# Fitting a nanobody to a Vibrio quintilis toxin

The target is a toxin from Vibrio quintilis, possibly just one domain of it. The site spans helical surface and neighbouring strands, mixing hydrophobic and charged side chains.

Target sequence: MYMMKLLLAPVAQSDLKHIWQFGVDNWGVTKSNQYIDAIKSAFLTLMKQPSIGLERPGLLQDLRSHSVKSHTIFYRVLTDRVEIIRILHNRQDPGLHL

The binder is a 124-residue nanobody that approaches with three loops, CDR1, CDR2 and CDR3.

Starting design: QVQLVESGGGLVQAGDSLRLACAASGITFSLYTMGWFRQAPGKEREYIARISYRGGSTYYADSVKGRYTISRDNAKNTAYLQMNSLKPEDTANYYCAAELIDVGDENPNVYVYWGQGTQVTVSS

Backbone model:
Amino acid sequence: MYMMKLLLAPVAQSDLKHIWQFGVDNWGVTKSNQYIDAIKSAFLTLMKQPSIGLERPGLLQDLRSHSVKSHTIFYRVLTDRVEIIRILHNRQDPGLHL
Amino acid sequence: QVQLVESGGGLVQAGDSLRLACAASGITFSLYTMGWFRQAPGKEREYIARISYRGGSTYYADSVKGRYTISRDNAKNTAYLQMNSLKPEDTANYYCAAELIDVGDENPNVYVYWGQGTQVTVSS
């Protein structure tokens, strides 16, 4: 079925790596992969339904957010793709990391 | 910067085998599902094989099933495509691609990074 392309900003790729590595270090590879699977499933949801995220204009113009597990995906909707900007832990201040 | 670099292509005779490699850099390879596509001149790109980032789940198109085997070595950041019993119809430019979403779909929009391709030519 039709879905938008996915673009991962370089810093968001780093966020994903750090989330994965933290999970490996604390719970092992199997549990970390399961957590990453939840984030990846959220990416797929956004590619299919990009407007479901909460609008966050107070942080950045055209920014939206979508919660998954203990993290929040910050993203923008472009003409033909969803751009993942950051993936931040819910306890992080997004204003300091955007 | 992310790079996927295919290698191992060449000119072979029908019935021969060839092993393609896709070396990845600039990504955490173990988090990406890897796929192989091919495109013959004048034809649309064909999705031919995929291996899940978890390593246990594979897909093969009917046109290559039983003849091709996809594998990966996460320690070397490399995916492989073993191609046996090659036919002239297998002549194409072969591309590897990486996706984060493990959906097993031929939709190119799920593939975030693409290699530049390696040519395989199978003569009769």
């Amino acid at each position: 079925m039709y879905m938008m392309k996915l673009l991962l900003a370089p810093v968001a790729q780093s966020d994903l790596k750090h989330i994965w590595q933290f999970g490996v270090d604390n719970w092992g590879v199997t549990k970390s992969n399961q957590y990453i699977d939840a984030i990846k499933s959220a990416f797929l949801t956004l590619m299919k339904q990009p407007s479901i995220g909460l609008e966050r204009p107070g942080l950045l113009q055209d920014l939206r957010s979508h919660s998954v597990k203990s993290h929040t995906i910050f993203y923008r909707v472009l003409t033909d793709r969803v751009e993942i900007i950051r993936i931040l832990h819910n306890r992080q201040d997004p204003g300091l990391h955007l | 910067q992310v790079q996927l670099v295919e290698s191992g292509g060449g000119l072979v005779q029908a019935g021969d085998s060839l092993r393609l490699a896709c070396a990845a850099s600039g990504i955490t390879f173990s988090l990406y599902t890897m796929g192989w596509f091919r495109q013959a001149p004048g034809k649309e790109r064909e999705y031919i094989a995929r291996i899940s980032y978890r390593g246990g789940s594979t897909y093969y198109a009917d046109s290559v099933k039983g003849r091709y085997t996809i594998s990966r070595d996460n320690a070397k950041n490399t995916a492989y495509l073993q191609m046996n019993s090659l036919k002239p119809e297998d002549t194409a430019n072969y591309y590897c691609a990486a996706e984060l979403i493990d959906v097993g779909d031929e939709n190119p929009n799920v593939y975030v990074y693409w290699g530049q391709g390696t040519q395989v030519t199978v003569s009769s």

Residues are numbered sequentially along each chain, not by an antibody scheme. Every structure here is predicted, and every verdict on binding is computed from those structures, not measured. Each variant adds mutations to the incumbent, the best design so far, and is compared with it.

## The loops at Gln13 and the hydrophobic patch

The first variant combines T28D, I101F and V110I. The binder's Thr28 grazes target Lys17 and Trp20, Ile101 lies against Lys40, Phe43, Leu44 and Met47, and Val110 rests on Met3. Where does it stand relative to the starting design?

Result: About level in predicted binding, so the incumbent stays. Asp28 settles against target Lys17, while Phe101 and Ile110 keep their predecessors' partners. Elsewhere, binder Tyr32 and Leu100 lose contacts. The larger hydrophobic side chains seem to fit without net benefit.

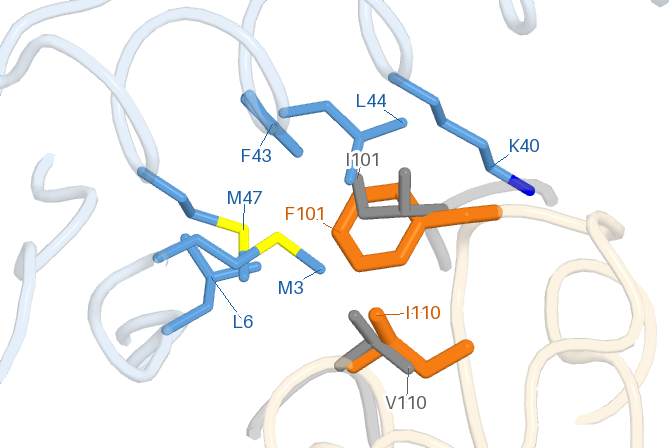
I101F and V110I near target Met3, Phe43, Leu44 and Met47, with old side chains gray, new ones orange and target residues blue. Throughout, dashed lines are the polar contacts of just the one model drawn; the text goes by what most predictions agree on, which may be fewer bonds.

Y32D replaces a tyrosine that hydrogen-bonds to target Gln13, and I101L alters the isoleucine on the Phe43, Leu44 and Met47 patch. Does the binder hold on any differently?

Result: Yes, its predicted hold is far weaker, with no reliable pose. Trading a ring for a short acid is the more drastic change, though either mutation could be responsible.

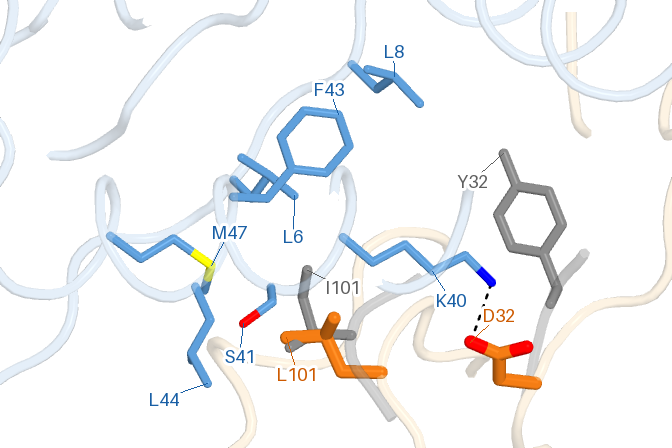
I101L and Y32D with target Leu8, Lys40, Phe43, Leu44 and Met47.

The binder's Ile27 only brushes target Gln13, while Tyr53 hydrogen-bonds to Asp37 and the backbone of Asn33. Would I27W with Y53S improve the design?

Result: No, a predicted setback, and the binder cannot be placed confidently. Tryptophan may crowd CDR1, or the lost tyrosine contacts may matter here.

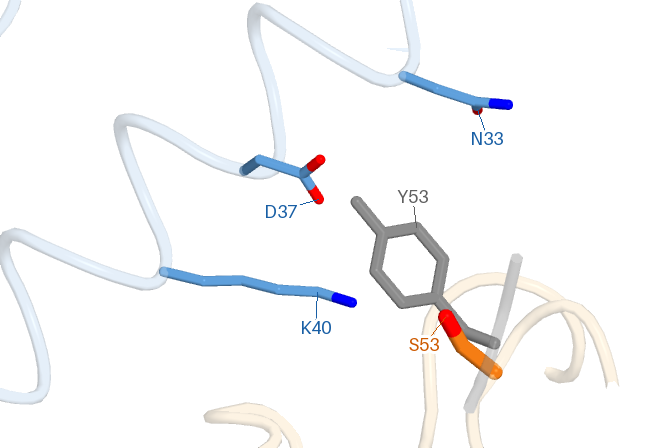
Y53S with target Asn33, Asp37 and Lys40.

Y32L removes the hydroxyl that bonds to target Gln13. L100N replaces a leucine nestled among target Leu8, Leu16, Lys40 and Phe43. Where does this pair stand?

Result: Far behind in the prediction, with no dependable pose. A polar amide probably suits that greasy hollow poorly, but the missing ring at 32 could also explain it.

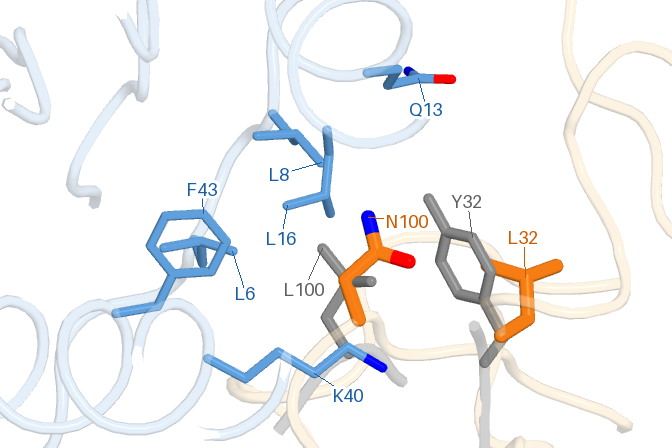
L100N and Y32L with target Leu8, Gln13, Leu16, Lys40 and Phe43.

## CDR1 and the helix bearing Lys17

Next come T28Y and L31V. The binder's Thr28 hardly reaches the target, while Leu31 leans on target Trp20 and bonds to Lys40 through its backbone. Does the hold change?

Result: Yes, it is predicted to be better, and this variant becomes the incumbent. Tyr28 covers target Leu16 and Lys17 and gains a backbone hydrogen bond to Gln13. Val31 leaves Trp20 but keeps the Lys40 bond. The ring plausibly fills unused surface, although the mutations share the credit.

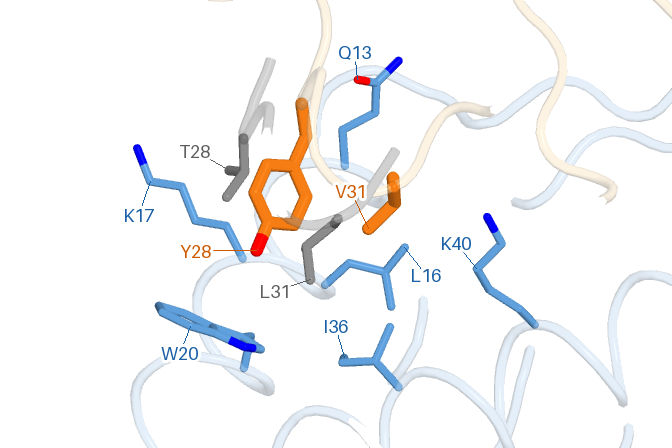
L31V and T28Y with target Gln13, Leu16, Lys17, Trp20 and Lys40.

Y28E exchanges that ring on target Leu16 and Lys17 for an acid, and N109R alters a residue just touching Lys5. Is this an improvement?

Result: No, a lateral change in predicted binding. Glu28 keeps the backbone bond and forms a salt bridge with target Lys17, perhaps offsetting lost contact with Leu16. Arg109 only skims target Tyr2 and Met3.

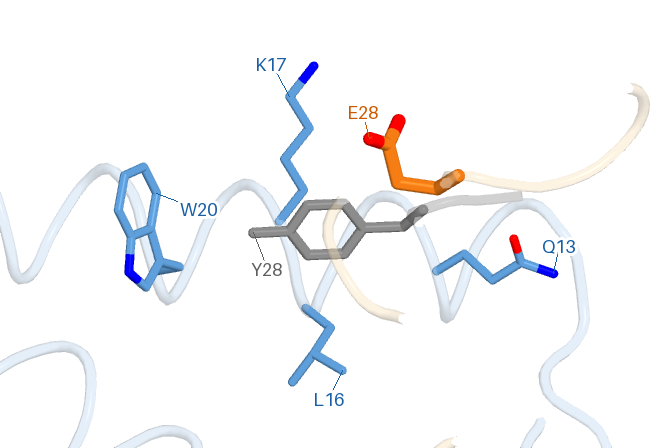
Y28E with target Gln13, Leu16, Lys17 and Trp20.

Y28F removes the hydroxyl from the same ring, and T33I changes a binder residue with no stable target contact. Where does this variant stand?

Result: Level with the incumbent, as modelled. Phe28 retains the tyrosine's contacts and adds target Trp20, while Ile33 stays off the interface. The hydroxyl appears dispensable.

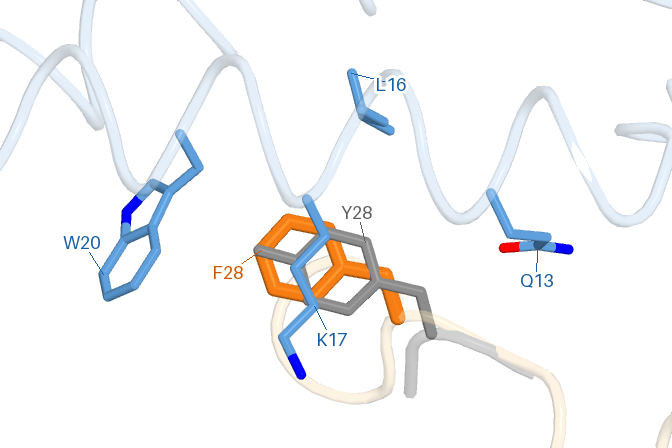
Y28F with target Gln13, Leu16, Lys17 and Trp20.

Now Y28T takes the ring off target Leu16 and Lys17, F29L changes a residue without lasting target contact, and R54S removes an arginine that lies on Asn33 and salt-bridges Asp37. Does the binder hold on differently?

Result: Yes, the computed hold is far poorer, and no convincing pose emerges. The starting design manages with Thr28, so suspicion falls more on the lost salt bridge or on Phe29, which may support the loop.

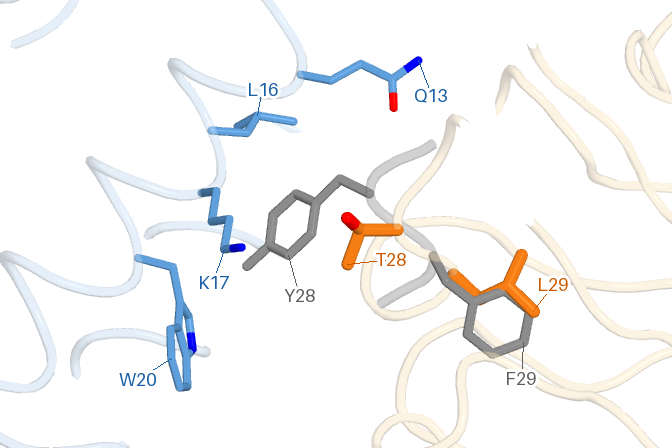
Y28T and F29L, with the variant laid onto the earlier design's pose, near target Gln13, Leu16, Lys17 and Trp20.

Y28E returns alongside Y32H and V112I. Besides Tyr28 on the helix, these affect the binder's Tyr32, which bonds to and lies against target Gln13, and Val112, which rests on Lys5 and Leu7. Would they improve matters?

Result: No, a large predicted setback with no trustworthy pose. Glu28 is tolerated in an earlier variant, which points toward the other mutations. Histidine may be too small or polar for position 32.

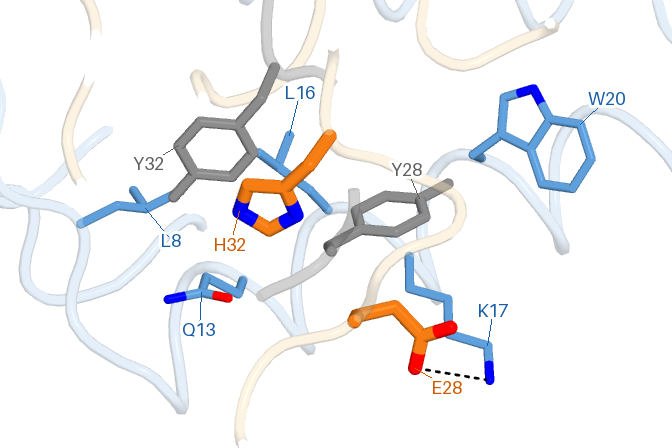
Y28E and Y32H with target Leu8, Gln13, Leu16, Lys17 and Trp20.

Y28K puts lysine in place of the ring on target Leu16 and Lys17, accompanied by T33I away from the interface. Where does this leave the design?

Result: Far behind in predicted binding, with the pose unresolved. Since T33I is tolerated beside Phe28, lysine is the likely cause, presumably repelled by target Lys17.

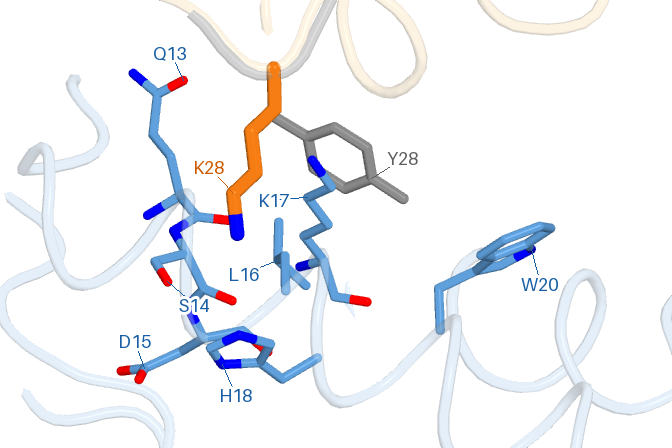
Y28K, with the variant laid onto the earlier design's pose, near target Gln13, Leu16, Lys17 and Trp20.

## CDR2 and CDR3 around Asp37 and Lys40

The binder's Tyr53 now hydrogen-bonds to target Asp37 and lies along Lys40, while Val110 grazes Met3 and Met47. Do Y53F and V110A change the hold?

Result: Yes, it is predicted to loosen. Phe53 stays on target Lys40 without bonding to Asp37, and Ala110 loses touch. A ring that cannot hydrogen-bond may sit poorly among these charges, though the smaller residue at 110 may contribute.

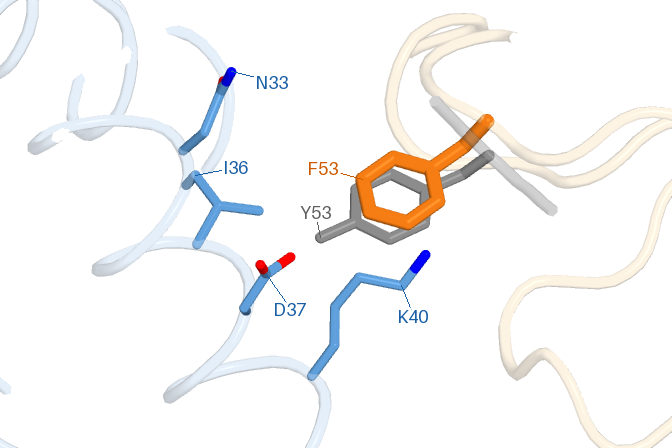
Y53F with target Asn33, Ile36, Asp37 and Lys40.

Y53S removes the whole ring from beside target Asp37 and Lys40. It comes with D105F and Y111H, at binder positions lacking regular target contact. Would this be an improvement?

Result: Yes, a large predicted improvement, and all three mutations carry forward. Ser53 only brushes target Lys40, His111 meets Leu7, and Phe105 stays clear. These contacts do not explain so large a gain. Less bulk at 53 or a reshaped CDR3 might, and the earlier setback with Y53S may owe more to I27W.

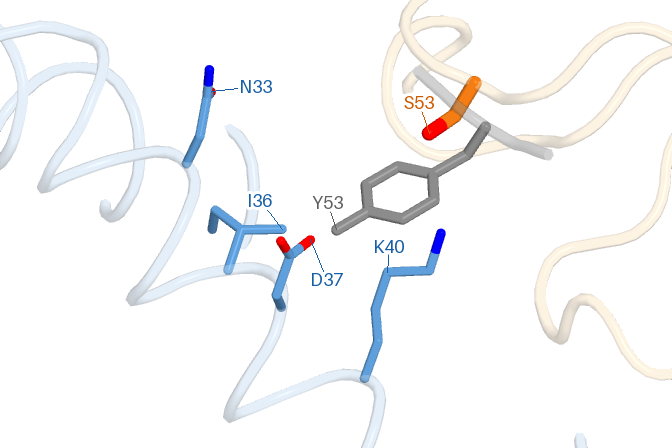
Y53S with target Asn33, Ile36, Asp37 and Lys40.

G26S alters a glycine at the edge of target Gln13, and R54L replaces the arginine paired with Asp37. Where does this variant stand?

Result: Far behind by prediction, with no secure pose. Leucine cannot form the salt bridge, and CDR1 may also need glycine's backbone freedom.

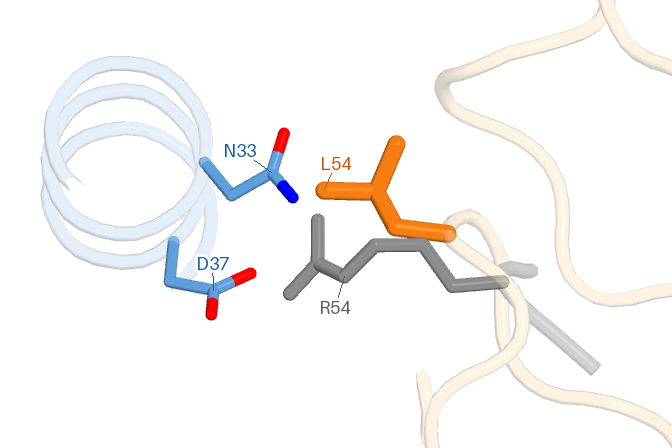
R54L with target Asn33 and Asp37.

S53D and I101D introduce acids where the binder's Ser53 brushes target Lys40 and Ile101 covers Phe43 and Met47. Does the hold change?

Result: Yes, it weakens greatly in the model. Asp53 salt-bridges target Lys40 but sits near the like-charged Asp37. Asp101 touches Leu44 instead of Phe43 and Met47, and binder Leu100 loses its backbone bond to Lys40. Repulsion and a charge on hydrophobic surface probably outweigh the new bridge.

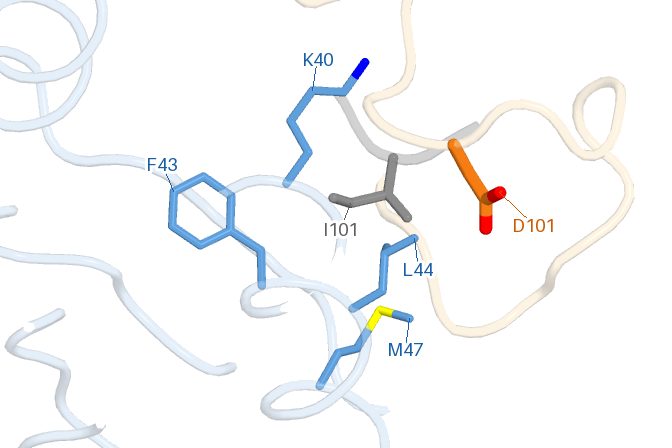
I101D with target Lys40, Phe43, Leu44 and Met47.

## The loops across helices and strands

In this incumbent, Tyr28 spans target Gln13, Leu16, Lys17 and Trp20, while Tyr113 skims Leu7. Would Y28M with Y113D improve it?

Result: No, a predicted setback, and the pose shifts. Met28 keeps target Leu16, Lys17 and Trp20, but binder positions 27, 28 and 32 all lose Gln13 as Ser30 and Val31 meet Asn33. Asp113 has no lasting contact. Flexible methionine may anchor CDR1 less well, although Y113D could also drive the shift.

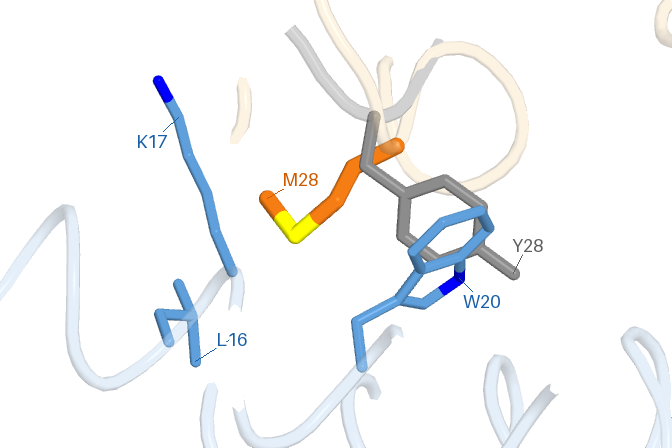
Y28M, with the old binder laid onto the new pose, near target Leu16, Lys17 and Trp20.

E99N changes a binder residue with no consistent target contact. L100I reshapes the leucine that sits on target Leu8 and Phe43 and bonds to Lys40 through its backbone. Where does the pair stand?

Result: Ahead in predicted binding, making it the incumbent. Ile100 keeps target Leu8 and Phe43 and lies against Lys40 without the backbone bond, while binder Ser53 now hydrogen-bonds to that lysine. Asn99 stays out of contact. Isoleucine may fit the hollow better, or removing the neighbouring charge may help the loop.

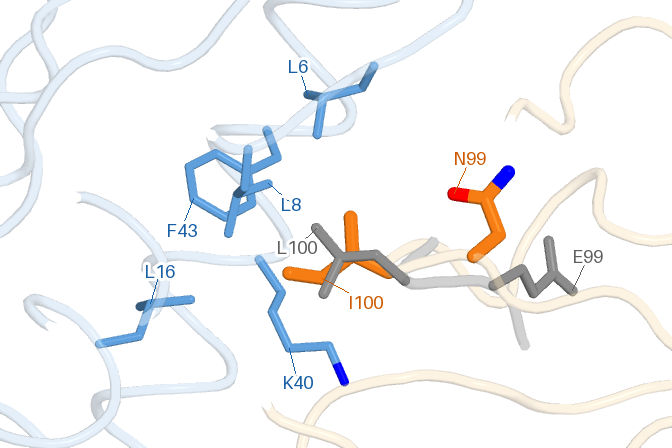
L100I and E99N with target Leu8, Leu16, Lys40 and Phe43.

G26D and R54W revisit the glycine beside target Gln13 and the arginine on Asn33 and Asp37. Does the binder hold on differently?

Result: Yes, its expected hold is far weaker. Trp54 rests on target Trp20 and Asn33 but leaves Asp37 without its bridge, and Asp26 makes no stable contact. Added packing seems a poor substitute for the charge pair, though glycine is lost too.

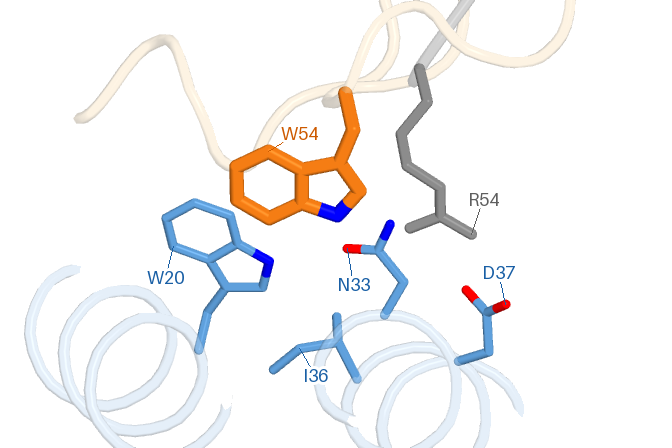
R54W with target Trp20, Asn33, Ile36 and Asp37.

G26R and S53R place arginines at the glycine near target Gln13 and the serine bonded to Lys40. Would they improve the design?

Result: No, a large predicted setback. Arg53 salt-bridges target Asp37, bonds to the Asn33 backbone and touches Ile36, but presses against the like-charged Lys40. Arg26 only grazes Gln13. Either charge at 53 apparently meets a repelling neighbour, although the change at 26 may share the blame.

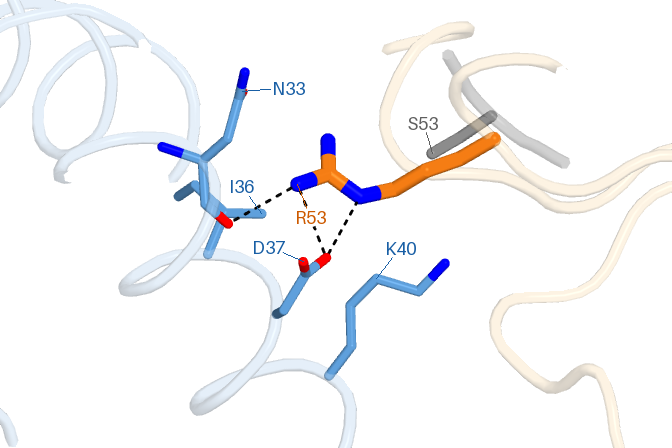
S53R with target Asn33, Ile36, Asp37 and Lys40.

Y32F and S53A remove the hydroxyls that bond to target Gln13 and Lys40, respectively. Where does this variant stand?

Result: About level in the prediction, so the incumbent stays. Phe32 lies against target Gln13 and Leu8, Ala53 just touches Lys40, and binder Ile100 loses Leu8. Neither hydrogen bond looks essential, suggesting that the ring at 32 and small size at 53 matter more.

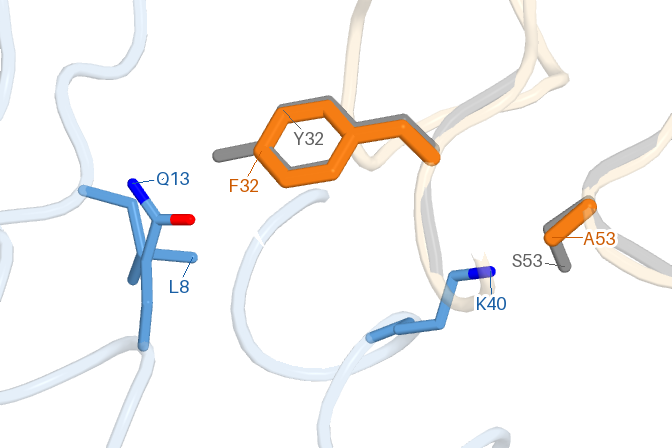
Y32F and S53A with target Leu8, Gln13 and Lys40.

## What this target wants

The best design carries T28Y, L31V, Y53S, E99N, L100I, D105F and Y111H. Its predicted binding is far better than the start's, and its interface is modelled with confidence.

Final design: QVQLVESGGGLVQAGDSLRLACAASGIYFSVYTMGWFRQAPGKEREYIARISSRGGSTYYADSVKGRYTISRDNAKNTAYLQMNSLKPEDTANYYCAANIIDVGFENPNVHVYWGQGTQVTVSS

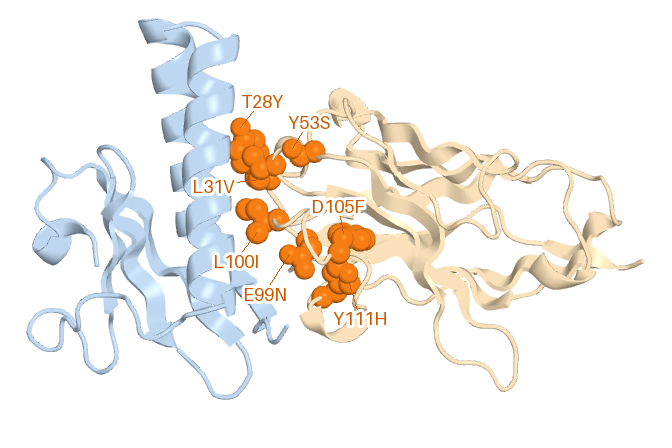
The final complex, with the target pale blue, the binder pale orange and side chains that differ from the start as orange spheres.

In CDR1, the predictions favor tyrosine or phenylalanine at 28, over target Leu16 and Lys17, and at 32, against Gln13. Glutamate can serve at 28, and Val31 supplies a backbone bond to target Lys40. In CDR2, they favor small, neutral serine or alanine at 53 and arginine at 54 to pair with target Asp37. In CDR3, they favor hydrophobic side chains, with Ile100 on target Leu8 and Phe43 and Ile101 on Leu44 and Met47. The binder's Val103, Val110, Val112 and Tyr113 extend that packing.

The predictions disfavor lysine at 28, either charge at 53, polar residues at 100 or 101, and losing the six-membered ring at 32, Arg54 or Gly26. Because mutations arrive in groups, these preferences are inferences, and the case for Gly26 is especially uncertain, since it only changes alongside a disruptive-looking CDR2 mutation.